Designing a small helical binder for a Marinobacter response regulator

How does a binder grip a surface crowded with charge? The target, a two-component system response regulator from Marinobacter, presents many aspartates and glutamates, interspersed with arginines and nonpolar patches. Water already solvates charged groups well, so a binder has to repay the cost of covering them. The binder here has 92 residues and three helices.

Target sequence: MDNIQATTPLVLIAEDDPDDRMLIREAFEERCPNCRLRFVQDGEELMAFIGESLSDAQNLSPSVLPDMVLLDLNMPLKDGRESLIELRNIALFEQVPTVVMTTSESDEDKQFCLANGADDYLVKPSSYTKLLDAVESLQPYFLKNTGNH

Starting binder: SEELLRLQRSYVMYLENKIEELEFSAKQALEDYERVLENPTEENRQRFRERFKQFVETFKELLKELAEGGTPENRRERRREARERYDEKRRQ

Computed backbone of the complex, before any changes:
Amino acid sequence: MDNIQATTPLVLIAEDDPDDRMLIREAFEERCPNCRLRFVQDGEELMAFIGESLSDAQNLSPSVLPDMVLLDLNMPLKDGRESLIELRNIALFEQVPTVVMTTSESDEDKQFCLANGADDYLVKPSSYTKLLDAVESLQPYFLKNTGNH
Amino acid sequence: SEELLRLQRSYVMYLENKIEELEFSAKQALEDYERVLENPTEENRQRFRERFKQFVETFKELLKELAEGGTPENRRERRREARERYDEKRRQ
């Protein structure tokens, strides 16, 4: 038995569509009921959450760094492409897996994201059953005792 | 039983996640309000109104969940609805 309860996984999810946020939450609850999920609605909120994490660590306050960032590309104000670049410039987050999950099937978007430090690029699946499979496939990124794949 | 305990823990974690989202949403709304006080443009006022509305809606959802409880029946119904909504959304 590993000690997953002592280190509850935290997944930070940037997604502007309220329906997709709810659906992704339900899929994670089915496949990772012990995961904590934190949602932000755009790149500005994402950077605000990250800023709080950095400030907490700097001030010796309790801070909770995510074990993975799941990032949509098409968000208002500050989109996922800008957000990915900014994440790459933050040393504390270099070790945090960042996975893009988006409706874009563009090879240009995929190549841009991988070139700019995304650890994976997933197209939002065509069915809920496939969304569940995608969530399972992400476990190596955020489950430390099973993430050596 | 052990399964009932797992369902109860899952529900508590769901509530904890919702509470944390509500707290974050309130903080964002307060920061936007501070922006209005420093620079009272219509754009800043509109941004604050939208974030405050989002906070109120999230708070109402949490209150409804607490009042109705997290019965296994309610959780199963939400999962059925999620499957149907996702599949329908992808058909469009």

All effects on binding described here come from structure prediction, so neither the structures nor the outcomes are laboratory measurements. Each step makes replacements in the parent sequence, the best binder so far, and is compared with it.

Q: Step 1 makes M13F in helix 1, with E50Y and Q54G in helix 2. What happens?

A: Predicted binding is much stronger, and this becomes the parent sequence. Binder E50 has no stable partner, whereas Y50 lies against target Q41, D42, P76 and L77 and hydrogen bonds to D42 and the Q41 backbone. Binder position 13 shifts from target N34 to T8 and R36, while position 54 only grazes target Q41 before and after. Trading an acid for a ring beside an acidic loop plausibly helps, but the three replacements share the result.

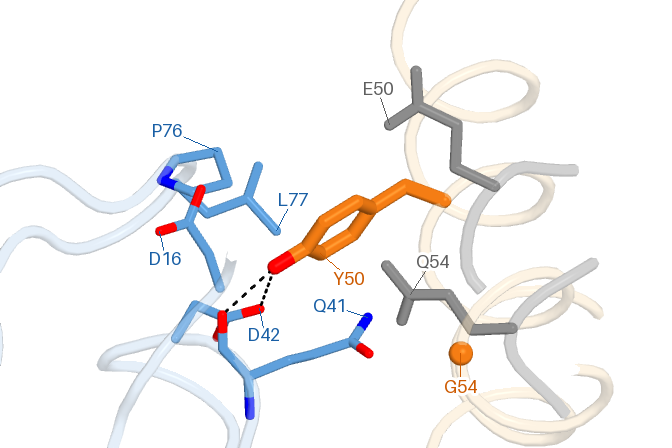
E50Y and Q54G near target Q41, D42, P76 and L77, with the old binder laid onto the new pose, old side chains gray, new ones orange and target residues blue. Here and below, any dashes link polar atoms that lie close in one sampled model; the description keeps to bonds found in a majority of the models.

Q: Step 2 removes the hydroxyl with Y50F. How does that compare?

A: Predicted binding is reduced, so Y50 stays. Binder F50 keeps only the contact with target P76, losing L77 and the hydrogen bonds to Q41 and D42. The hydroxyl appears to hold the ring in place along this partly polar loop.

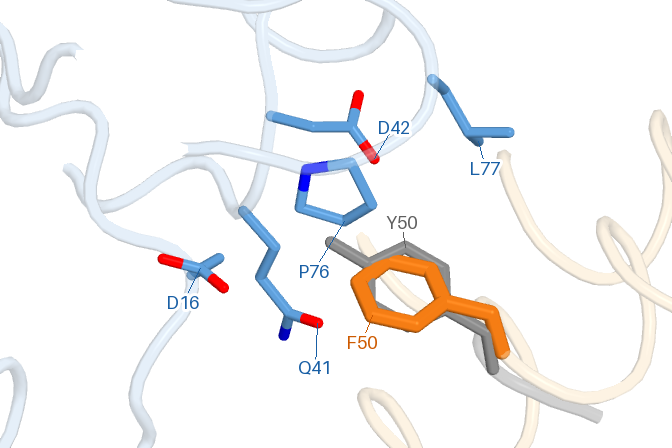
Y50F beside target Q41, D42, P76 and L77.

Q: Step 3 makes the same swap in helix 1, Y14F. What follows?

A: Predicted binding is essentially unchanged, and the parent sequence stands. Binder Y14 rests against target E29, and F14 against both R25 and E29. This hydroxyl makes no hydrogen bond to the target, which may be why it is dispensable.

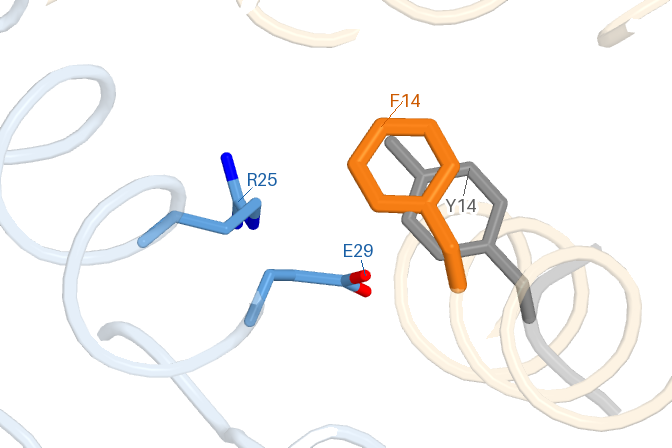
Y14F with target R25 and E29.

Q: What comes of step 4, with F13W and K18W in helix 1 and G54L in helix 2?

A: The modelled interface deteriorates, and all three are dropped. Binder W13 trades target T8 and R36 for N34, W18 lies against target R25 in place of a like-charged lysine, and L54 presses on target Q41. Binder Y50 also loses a backbone hydrogen bond to Q41. The added bulk may disturb that loop contact, though no single replacement can be blamed.

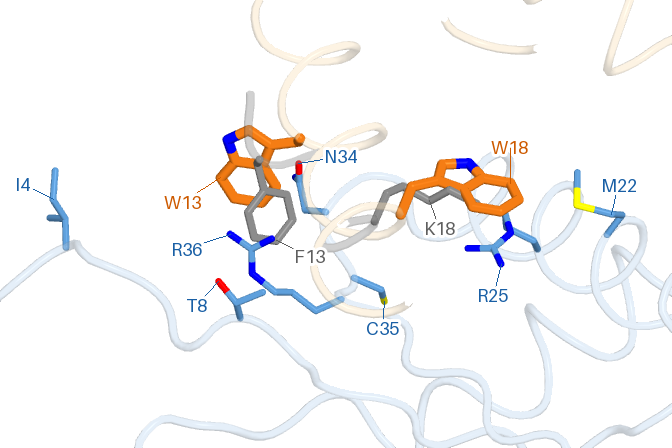
F13W and K18W with target T8, R25, N34 and R36.

Q: Step 5 tries K18L alone. What is the effect?

A: Computed binding goes up, and L18 joins the parent sequence. Binder K18 puts a positive charge near target R25, whereas leucine lies against the arginine without repelling it. That relief probably explains the gain, which comes despite binder F24 losing contact with target E52.

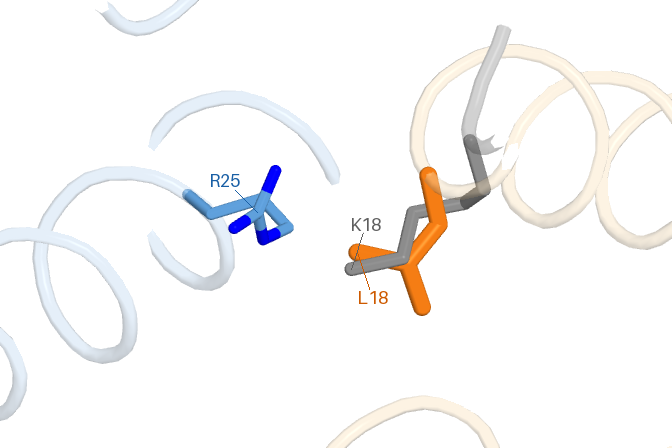
K18L next to target R25.

Q: How does Y14A fare in step 6?

A: It outperforms the parent sequence in silico and is carried forward. Binder Y14 now touches target R25 and E29, while alanine scarcely reaches E29. The contacts do not explain the gain. Since tyrosine and phenylalanine behave alike here, perhaps either ring crowds these charged residues.

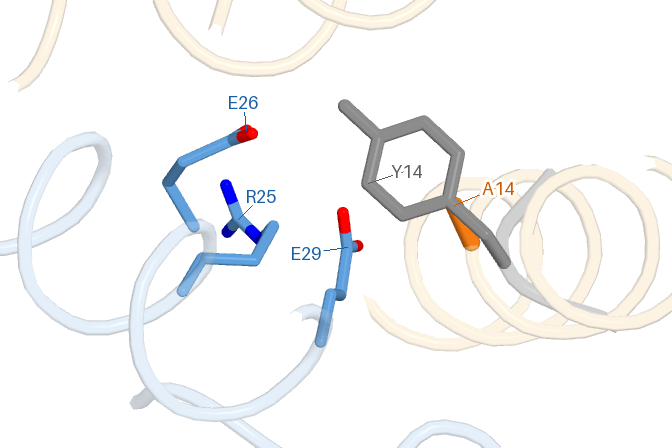
Y14A with target R25, E26 and E29.

Q: Step 7 combines N17E in helix 1 with A82I and Y86R in helix 3. What results?

A: Predicted binding is weaker, and none is kept. Binder E17 gains a salt bridge to target R25 and still bonds to the L37 backbone, but leaves R36. Binder position 82 moves from target E26 and Y128 to D19, M22 and L23. Binder R86 pairs with target D17 and D20, abandoning the tyrosine's seat among L23, P125, S127, Y128 and L131. Exposed salt bridges may be poor compensation for that seat, although the replacements are not separated.

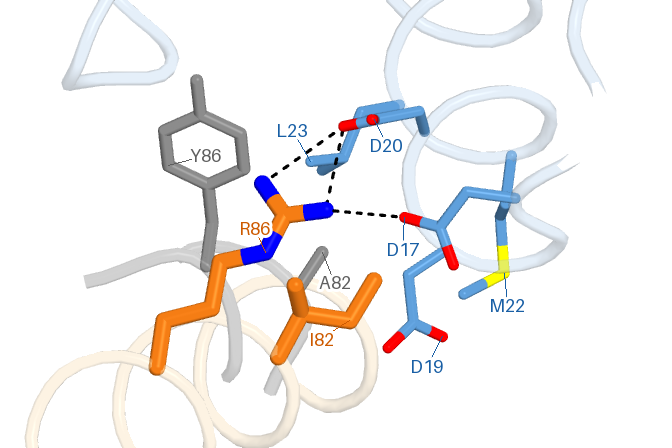
Y86R and A82I near target D17, D19, D20, M22 and L23, with the old binder laid onto the new pose.

Q: What does R90H, late in helix 3, do in step 8?

A: Computed binding holds level, so R90 remains. The arginine forms a salt bridge with target D20 but sits near positive K124. Histidine hydrogen bonds to D20, keeps the contact with target S126 and leaves K124. A weaker attraction and a relieved repulsion may cancel.

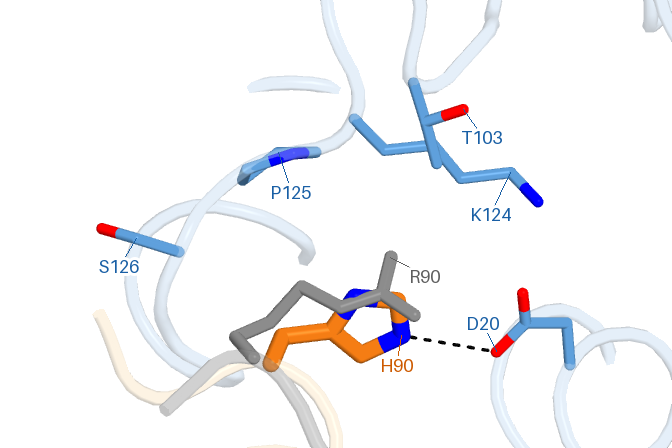
R90H among target D20, K124 and S126.

Q: Step 9 joins R51K in helix 2 to R85L and R90H in helix 3. What changes?

A: Predicted binding is about the same, and the set is not adopted. Binder K51 preserves the arginine's salt bridges to target D42, E44 and E45, suggesting that either cation serves. Binder L85 gives up a salt bridge to target D19 and only brushes M22 and L23. Binder H90 behaves as before.

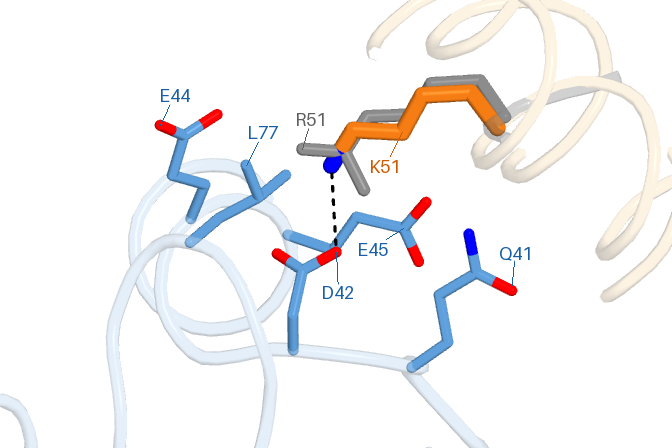
R51K facing target D42, E44 and E45.

Q: And step 10, with Q28M in helix 1 alongside R51K and R85L?

A: The modelled interface neither improves nor deteriorates, leaving the parent sequence in place. Binder M28 adds target A48 to the glutamine's contact with E45. Binder K51 again holds the acidic cluster, while L85 exchanges target D19 and M22 for L23. The D19 salt bridge seems expendable in these combinations.

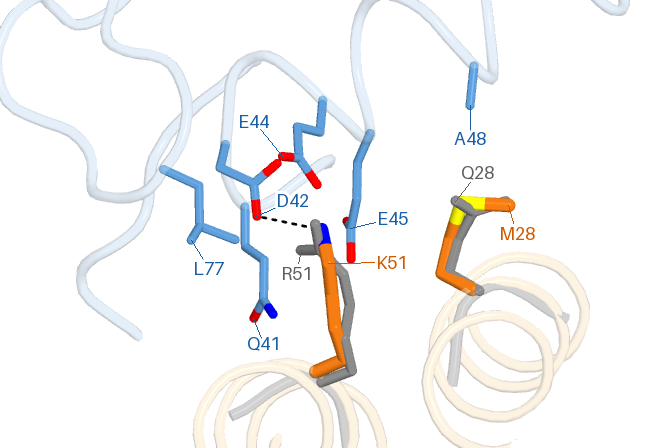
R51K and Q28M with target D42, E44, E45 and A48.

Q: Step 11 isolates Q28M. What does it show?

A: Predicted binding is unchanged, so Q28 stays. Methionine again reaches target A48 as well as E45, but this small nonpolar contact apparently adds little.

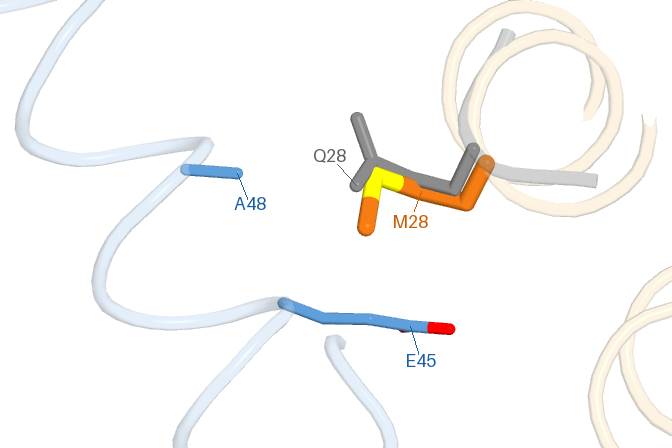
Q28M beside target E45 and A48.

Q: Step 12 makes F13M, N74G and R90H. How does it turn out?

A: Predicted binding is improved, and all three enter the parent sequence. Binder F13 touches target T8 and N34, whereas the restored, flexible methionine runs along N34, C35 and R36. Nearby, binder S10 meets target P33. Binder position 74, in helix 3, has no lasting contact either way, and H90 again bonds to target D20. R90H alone is neutral, so the gain probably involves F13M, N74G or the combination.

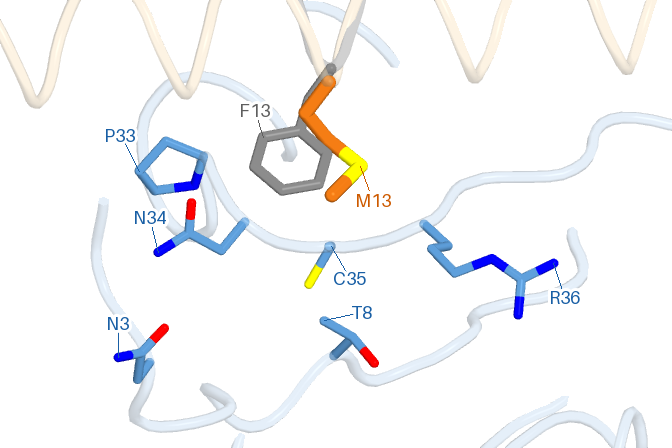
F13M near target T8, P33, N34, C35 and R36.

Q: What about M13Q in step 13, with R78K and R79H in helix 3?

A: Computed binding stays much the same, and the parent sequence is retained. Binder Q13 covers the same target residues as methionine, and K78 keeps the salt bridges to target E26 and E29. Binder H79 turns the salt bridges to target E26 and E30 into hydrogen bonds. Binder E20 loses its pairing with target R36 and R38, yet similar shapes and polar partners seem to suffice.

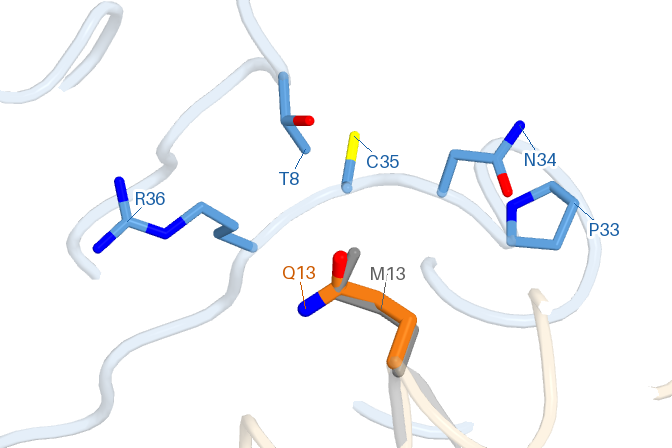
M13Q along target N34, C35 and R36.

Q: Step 14 makes E61I in helix 2, with R83N and K89E in helix 3. What is the outcome?

A: Computed binding goes down, and the set is discarded. Binder I61 still touches target M22 but loses the salt bridge to R25. Binder N83 stays against target Y128 without the hydrogen bond to T129. Binder K89 pairs with target D17 and D20, whereas E89 sets a negative charge near D19 and D20. That reversal is a likely contributor, though it is not tested alone.

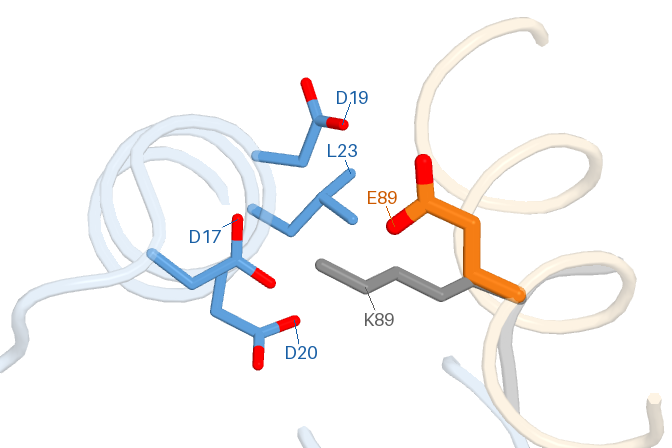
K89E near target D17, D19 and D20.

Q: Step 15 tries Y86H. How does it compare?

A: It underperforms in silico, so Y86 is kept. Histidine touches target L23, S126 and S127, but loses P125, Y128, L131 and the hydrogen bond to the P125 backbone. Like arginine, it appears unable to fill this largely nonpolar seat as tyrosine does.

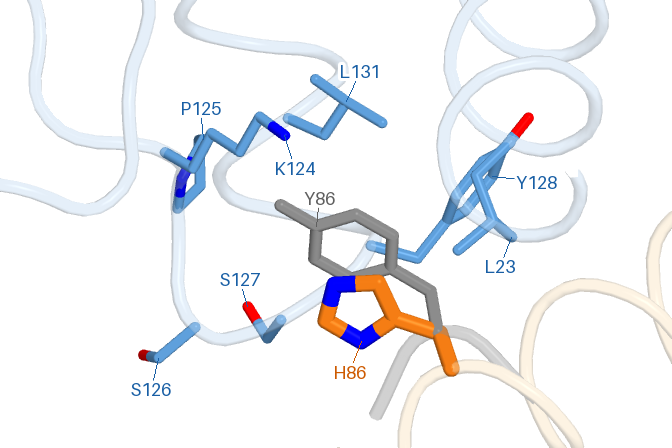
Y86H among target L23, P125, S127, Y128 and L131.

The best design comes from step 12 and differs from the start by Y14A, K18L, E50Y, Q54G, N74G and R90H. Its predicted binding is much stronger than the start's, and its interface is modelled with confidence.

Final binder: SEELLRLQRSYVMALENLIEELEFSAKQALEDYERVLENPTEENRQRFRYRFKGFVETFKELLKELAEGGTPEGRRERRREARERYDEKHRQ

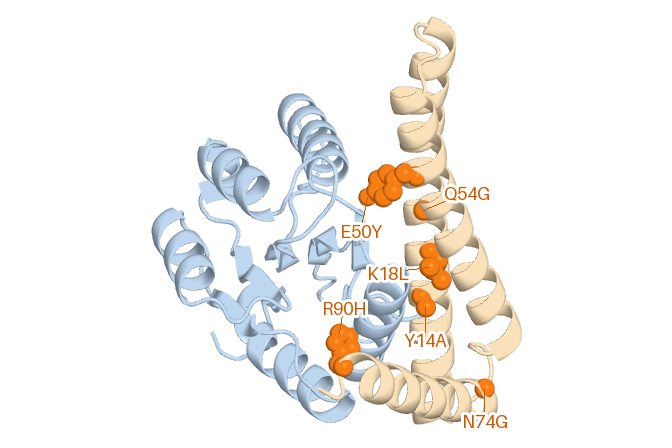
The final complex, with the target pale blue, the binder pale orange and side chains that differ from the start as orange spheres.

The predictions favor two tyrosines that combine ring contact with hydrogen bonding: binder Y50 at target Q41, D42, P76 and L77, and binder Y86 among target L23, P125, Y128 and L131. Binder F24 covers target V40, A48 and F49, though it is never varied.

Around these anchors, the models favor matched charges. Lysine or arginine at binder position 51 faces target D42, E44 and E45, and either at 78 faces target E26 and E29. Binder K89 meets target D17 and D20, while binder E21 and E61 pair with target R25. Near that arginine, leucine suits binder position 18 and alanine suits 14. Binder positions 13, 28, 85 and 90 tolerate some variety.

The predictions argue against a positive charge at binder position 18, a ring at 14, and losing either anchoring tyrosine. Less certainly, since these come only in combination, they disfavor an acid at 89 and added bulk across 13, 18 and 54.